The binder, a nanobody, covers a patch of strands and adjoining loops on a DUF1573 domain-containing protein from Bacteroidota. This surface is rich in acidic side chains, interspersed with hydrophobic and basic ones. All structures and changes in binding described here are computational predictions, and none has been checked by measurement.

Target sequence: MKHFWLRSFTWPLLLFFAIHTDGALVRWTNGTEHDFGELRLGRTAVHRFVFENTTSEPIVLQTVRTECGCTVADWSEEPIRPQQKSEVVIEFHADQSGYFRKKIKVYFDRQRRAELLWISGTVQ

Starting nanobody sequence: QVQLVETGGGLVQPGGSLRLSCAASGFTFGTASMGWARQVPGKGLEWVSYILFSGYIYYQDSVKGRFTISRDNAKSTVYLQMNSLKPEDTAVYYCATRYYSGSSGETRTSWGQGTQVTVSS

Modelled complex:
């Protein structure tokens, strides 16, 4: 079975638009870094990164890549209209003690490079 | 292995109700996003509803107010309650999941085999 989770239903018009832009695709309204501070070993911690579409065209968040199974992400695949906001929800599982700093790569349909987000903290 | 097993389809009269269930196994259900798509005769595959593990819920406009998606993480099951059914709801309904498989930090998608829903007098 071909892989078609949400992509085939929402995208034919956007896939046909080639946009060359040097400006920012999105603005991360509450920053691109989050420090959970001190977490107890075994805790699940949650943070929401909020972004706004700063272009004149609809965009779609295609996928989010994390560094490990300790970090999972959730997002809507609905098109985000110009000036509309959406979010990336991060769930972190504090399963190893010590300091951590984890990168999160967010991929949009109109930009080859990932947007980078960071989470950090110390598990005790 | 990932498995999604749909049940609850069948034949129902216009205005009737059905409840679809999708039992899932082979992945961590509590951090997976779950959904229902349908194949309507003469049309392509379309999303009906999905429920993200963060709590966000989507419904397509034609089913809002009539269909309700829900999940039971303890039973690894997602449901679609379908009320006020119309002939245009006739389709094969597929359960789907988007989940992180672990080591690569990438998602995978899996689909069930589908269950037929027929709304006819």
């Amino acid at each position: 079975m071909k892989h078609f989770w949400l992509r085939s239903f929402t995208w034919p018009l956007l896939l046909f638009f080639a946009i060359h832009t040097d400006g920012a695709l999105v603005r991360w309204t509450n920053g691109t870094e989050h420090d959970f501070g001190e977490l107890r070993l075994g805790r699940t911690a949650v943070h929401r990164f909020v972004f706004e579409n700063t272009t004149s065209e609809p965009i779609v968040l295609q996928t989010v890549r994390t560094e490990c199974g300790c970090t999972v992400a959730d997002w809507s695949e609905e098109p985000i209209r110009p000036q509309q906001k959406s979010e990336v929800v991060i769930e972190f599982h504090a399963d190893q003690s010590g300091y951590f700093r984890k990168k999160i790569k967010v991929y949009f349909d109109r930009q080859r490079r990932a947007e980078l987000l960071w989470i950090s903290g110390t598990v005790q | 292995q990932v498995q999604l097993v749909e049940t609850g389809g069948g034949l129902v009269q216009p205005g009737g109700s059905l409840r679809l269930s999708c039992a899932a196994s082979g992945f961590t259900f509590g951090t997976a996003s779950m959904g229902w798509a349908r194949q309507v005769p003469g049309k392509g595959l379309e999303w009906v509803s999905y429920i993200l593990f963060s709590g966000y819920i989507y419904y397509q406009d034609s089913v809002k107010g009539r269909f309700t998606i829900s999940r039971d993480n303890a039973k690894s099951t997602v449901y679609l309650q379908m009320n006020s059914l119309k002939p245009e709801d006739t389709a094969v309904y597929y359960c789907a999941t988007r989940y992180y498989s672990g080591s690569s930090g990438e998602t995978r998608t899996s689909w069930g085999q589908g269950t037929q829903v027929t709304v006819s007098s």

Residues are numbered sequentially along each chain, without an antibody numbering scheme. Each variant is made from, and compared with, the best design so far, called the template.

## Variant 1: L52G

The binder's L52, in CDR2, packs against target D74 and W75. Replacing it with glycine is predicted to boost binding, and L52G enters the template. G52 only grazes D74, but the binder shifts, and its Y56 now lies against target D74 and W75 and hydrogen-bonds to E87. Removing the leucine probably makes room for this tyrosine.

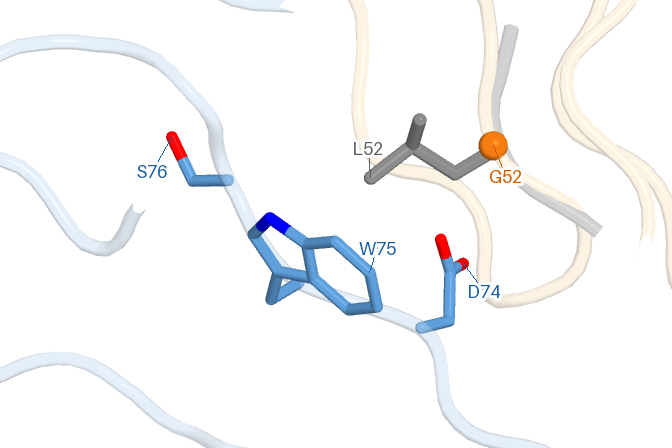
L52G beside target D74, W75 and S76, with the old side chain in gray, the new in orange and target residues in blue. The close-ups each come from a single predicted structure, whose polar contacts are dashed; the text follows the consensus of the predictions, so the two can differ.

## Variant 2: S33G

In the template, CDR1 residue S33 lightly touches target W11. With glycine here, predicted affinity is lower. G33 has no lasting contact and the binder moves: its R98 gains a salt bridge to target D74, but its W47 and Y56 leave target F9 and D74, respectively. A side chain at 33 may help seat the binder.

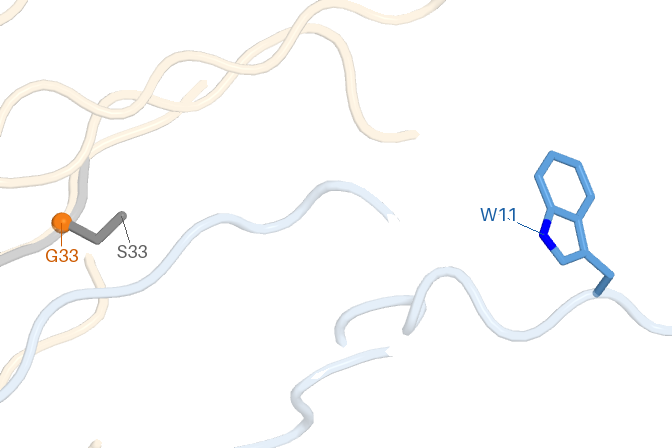
S33G shown with target W11.

## Variant 3: Y50P and Y100R

Two binder tyrosines change together. Y50 in CDR2 rests on target W11 and E77, while Y100 in CDR3 covers target V72 and A73 and hydrogen-bonds to the V64 backbone. The pair brings a large predicted loss, and no reliable complex emerges. Proline could distort its strand, and arginine may suit the hydrophobic patch poorly, but the effects cannot be separated.

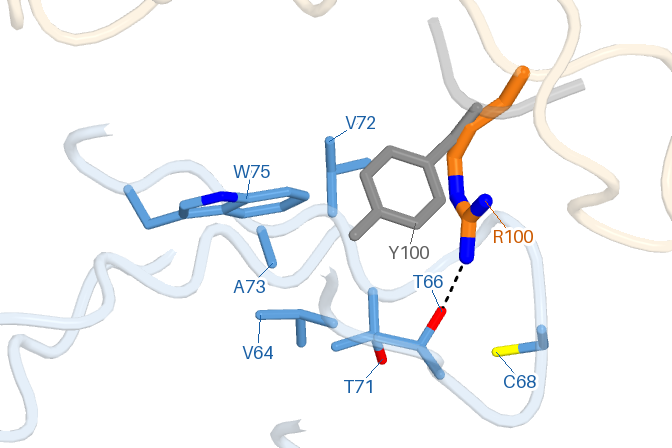
Y100R among target residues including V64, V72 and A73.

## Variant 4: T107I

T107 in CDR3 brushes target T63 and W75. The isoleucine variant is expected to be a weaker binder. I107 grazes target T63 and V64 in a shifted pose, where binder E106 loses its packing on target R65 and the hydrogen bonding of binder G105 to target T66 is rearranged. The bulkier side chain may unsettle the loop.

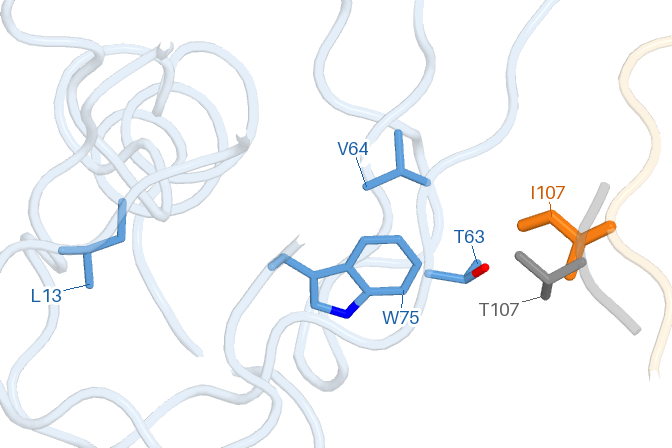
T107I near target T63, V64 and W75.

## Variant 5: S33D

Binder S33, with its faint contact to target W11, now becomes aspartate. This is predicted to diminish binding sharply, and the binder cannot be placed with confidence. Repulsion from the nearby target carboxylates of D74 and E77 is a plausible cause.

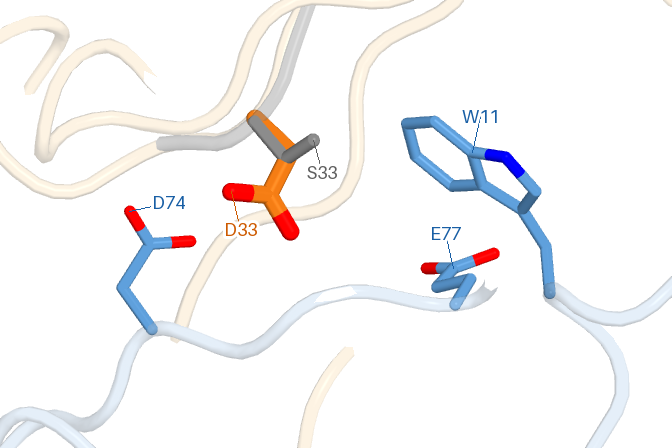
S33D, laid onto the template's pose, with target W11, D74 and E77.

## Variant 6: T109Y

CDR3 residue T109 makes only glancing contact with target W11. Tyrosine gives a predicted gain and is carried forward. Y109 hydrogen-bonds to target E77, and the pose adjusts so that binder R98 engages target D74 and the W75 backbone, while binder T107 bonds to target T63. Binder Y56 gives up its bond to target E87. Tyrosine's longer reach probably helps draw CDR3 onto the acidic patch.

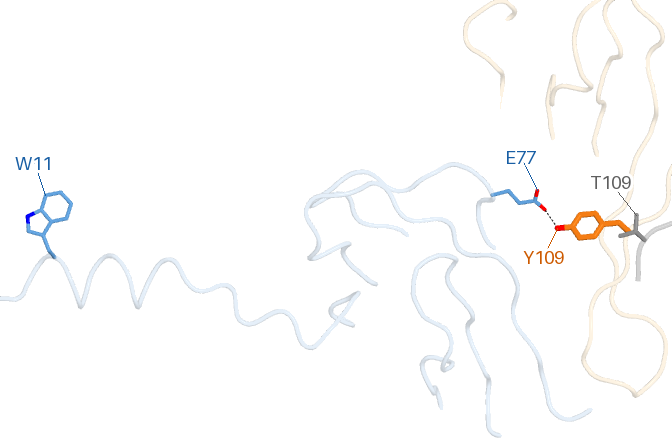
T109Y with target W11 and E77.

## Variant 7: T31V and G52P

Binder T31, in CDR1, packs against target V72, and binder G52 skims target D74. With valine and proline in their places, predicted affinity is much lower. Both keep those contacts, but binder S54 loses its packing on target D74, and binder Y56 loses target W75 and S76. Proline may constrain CDR2 unfavorably, although neither edit is tested alone.

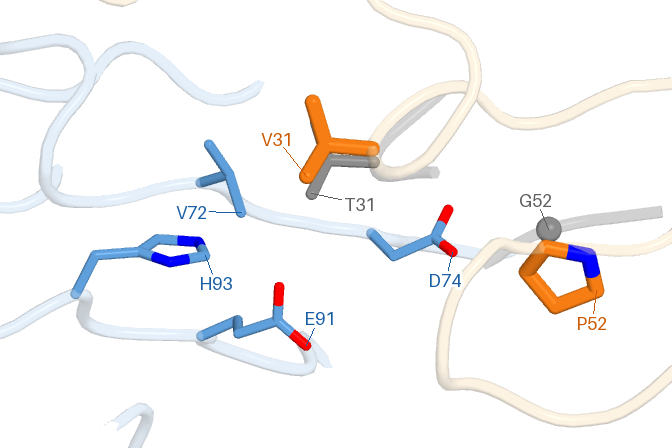
T31V and G52P near target V72, D74, E91 and H93.

## Variant 8: S54N and R98F

S54 in CDR2 hydrogen-bonds to target D74 and packs against D74 and V89. R98 in CDR3 forms salt bridges with target D74 and E77, lies on W75 and bonds to its backbone. Changing both is expected to make a far weaker binder, and no dependable pose results. Loss of the positive charge is a likely reason, though this pair cannot establish it.

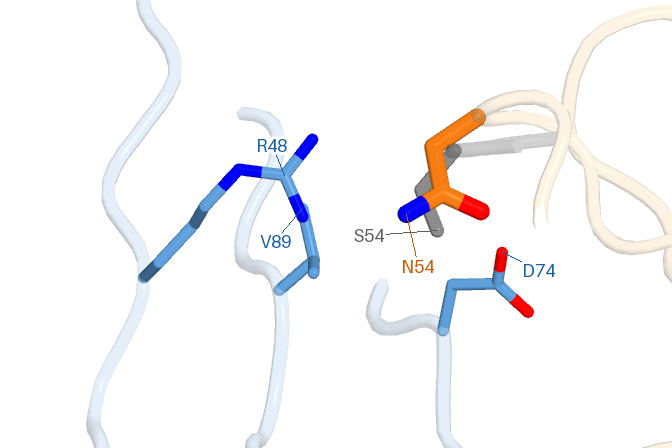
S54N, laid onto the template's pose, with target R48, D74 and V89.

## Variant 9: S104G

S104 in CDR3 just reaches target T66. Glycine leaves predicted affinity essentially unchanged, and the template stands. G104 brushes target T66, C68 and G69, and binder G105 adds a hydrogen bond to T66. The serine side chain apparently contributes little.

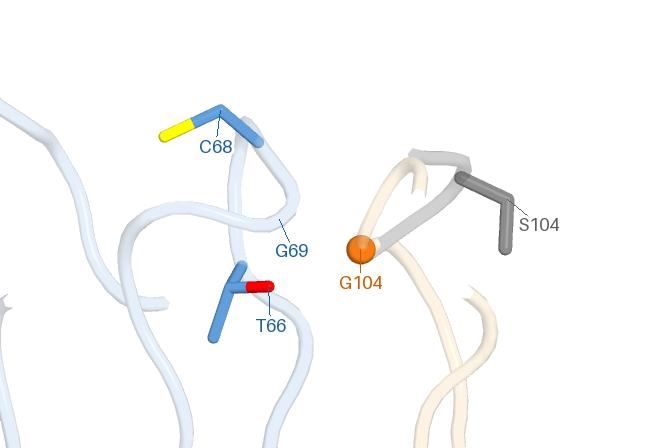
S104G beside target T66, C68 and G69.

## Variant 10: G30S and S33L

In CDR1, G30 has no persistent target contact, and S33 now grazes target D74. Together the edits are predicted to boost binding, and both join the template. S30 remains clear of the target, while L33 lightly touches target D74, W75 and E77. Leucine may fill space without adding charge, but such faint contacts neither explain the gain nor show which edit produces it.

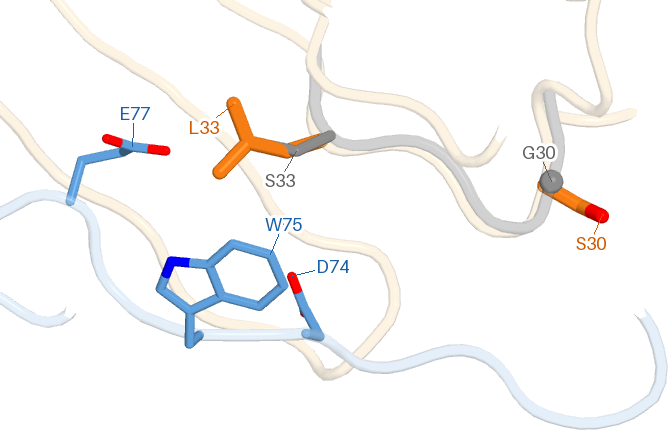
G30S and S33L with target D74, W75 and E77.

## Variant 11: R98F

This time binder R98, which bridges target D74 and E77 and rests on W75, is the only residue changed. The result is a large predicted loss, again without a credible pose. Phenylalanine can supply neither salt bridges nor a side-chain hydrogen bond, so this edit could by itself account for variant 8.

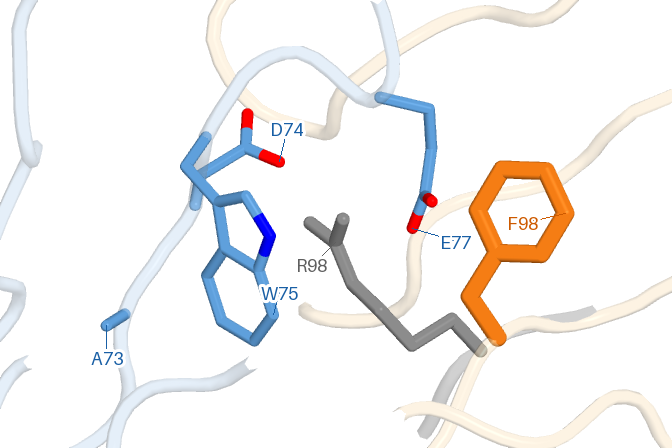
R98F, laid onto the template's pose, with target A73, D74, W75 and E77.

## Variant 12: E106K

E106 in CDR3 lies against target R65. Reversing its charge is predicted to diminish binding greatly. K106 merely grazes target G69, and the binder is displaced: its T31 moves from target V72 to E91, and its Y50 loses hydrogen bonds to the target backbone at E77 and E78. Lysine is probably repelled by R65, despite the acidity of the wider surface.

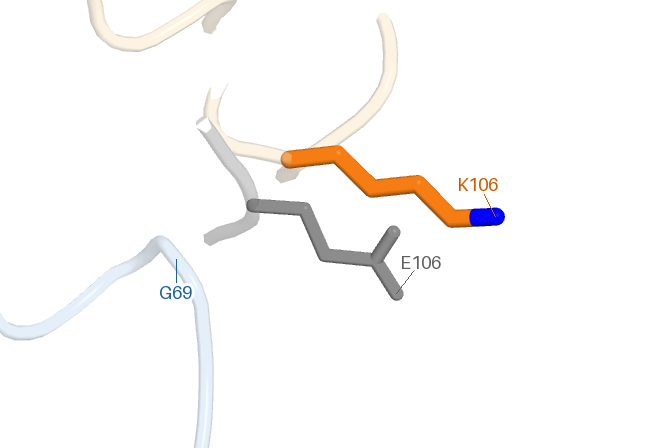
E106K near target G69, with the old binder laid onto the new pose.

## Variant 13: Y109W

Binder Y109 both packs against and hydrogen-bonds to target E77. With tryptophan, predicted affinity is about the same, and tyrosine is retained. W109 keeps the packing without the bond, suggesting that a large aromatic ring matters more than the hydroxyl.

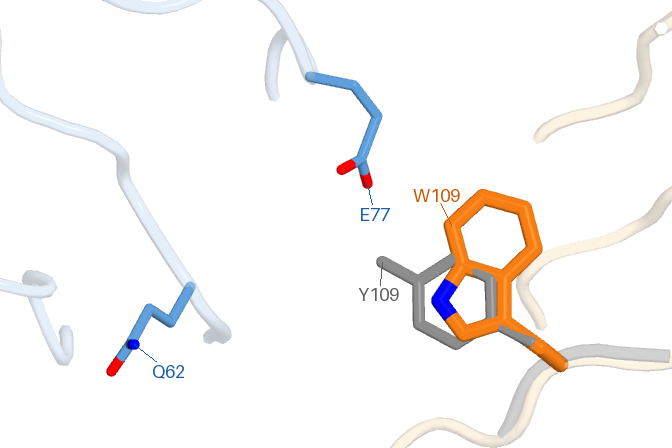
Y109W with target Q62 and E77.

## Variant 14: S54G and S103A

Binder S54 bonds through its backbone to target R48 and D74, bonds to D74 through its hydroxyl, and packs against D74 and V89. S103 in CDR3 skims target E67, C68 and G69. The pair makes no appreciable predicted difference and is not adopted. G54 preserves the backbone bonds and A103 the light contacts, so both hydroxyls seem dispensable.

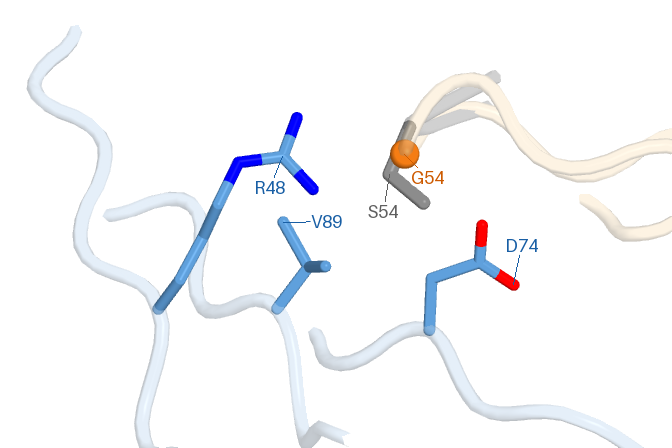
S54G beside target R48, D74 and V89.

## Variant 15: R98H

Histidine next replaces binder R98, the partner of target D74, W75 and E77. This variant is expected to be a much weaker binder. H98 holds no stable contact, binder S54 loses its bond to target R48, and binder Y100 loses target V64 and T66. Shorter and mostly uncharged, histidine probably cannot bridge the carboxylates any more than phenylalanine can.

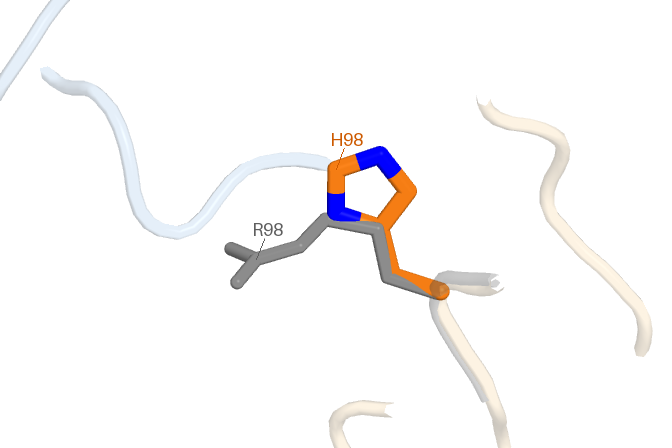
R98H, with the old binder laid onto the new pose and no target residue close enough to draw.

## Variant 16: L33S and G52L

These edits restore two starting residues. Binder L33 brushes target D74, W75 and E77, and binder G52 brushes D74. Predicted affinity is lower after the reversal. S33 regains its hydrogen bond to target D74 and L52 its packing on D74 and W75, yet binder S54 loses its backbone bond to target R48. Direct contacts at these two positions seem less valuable than the overall seating of CDR2.

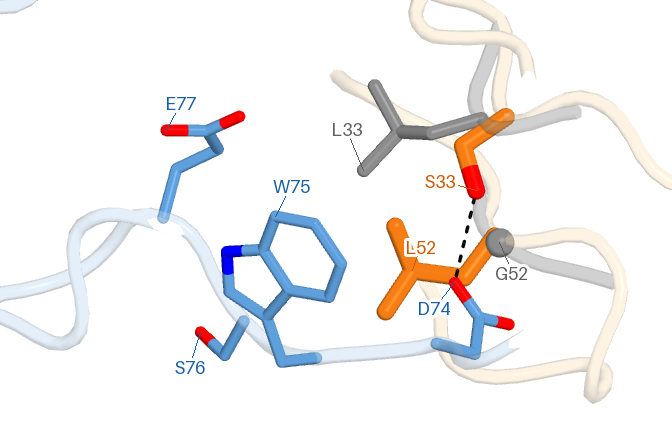
L33S and G52L near target D74, W75, S76 and E77.

## Variant 17: S54H

Binder S54, which contacts target R48, D74 and V89, becomes histidine. Predicted binding hardly changes, and the template keeps serine. H54 retains the backbone bond to target D74, packs against V46 and V89, and hydrogen-bonds to E91. These new contacts may simply offset the lost bond to R48 and the hydroxyl's bond to D74.

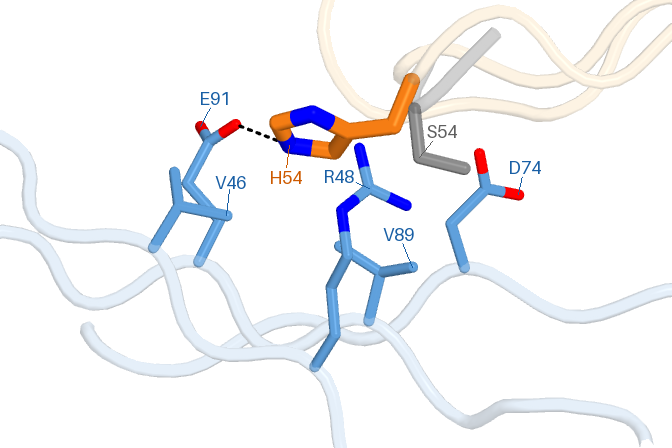
S54H among target V46, R48, D74, V89 and E91.

## The resulting design

The best design is variant 10, which carries G30S, S33L, L52G and T109Y. It is expected to be a far stronger binder than the starting nanobody, and its interface is modelled with confidence.

Final sequence: QVQLVETGGGLVQPGGSLRLSCAASGFTFSTALMGWARQVPGKGLEWVSYIGFSGYIYYQDSVKGRFTISRDNAKSTVYLQMNSLKPEDTAVYYCATRYYSGSSGETRYSWGQGTQVTVSS

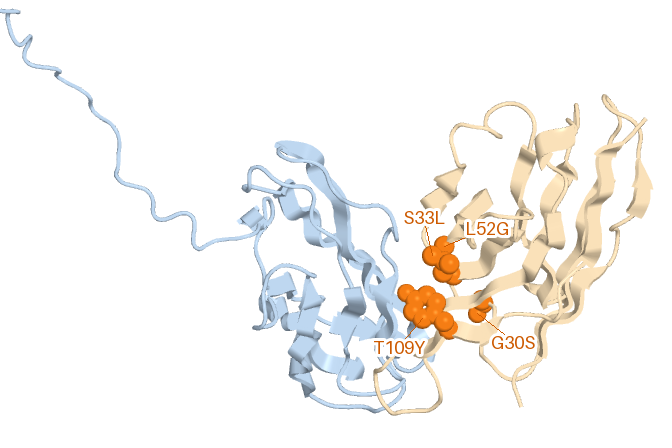
The final complex, with the target in pale blue, the binder in pale orange and side chains that differ from the start as orange spheres.

## What the target asks of a binder

The predictions favor a binder centered on target D74, W75 and E77. Binder R98 supplies the long, positive side chain that spans both carboxylates, and an aromatic residue at 109, either tyrosine or tryptophan, covers E77. In CDR2, glycine at 52 appears to let Y56 settle against the target, while F53 joins CDR3's Y100 over target V72 and A73. Binder Y50 bonds to the target's S76–E78 loop, although it, like Y100, is never edited alone.

Elsewhere, the models favor an uncharged side chain at binder position 33, best as leucine alongside S30, as well as glutamate at 106 facing target R65 and threonine at 107 beside target T63. Binder position 54 accepts serine, glycine or histidine, each keeping the backbone bond to target D74, and positions 103 and 104 tolerate the smaller residues tried.

The predictions argue against replacing R98, and against aspartate or glycine at 33, leucine at 52, lysine at 106 and isoleucine at 107. Proline at 50 or 52 is also suspect, though each is seen only with a second edit.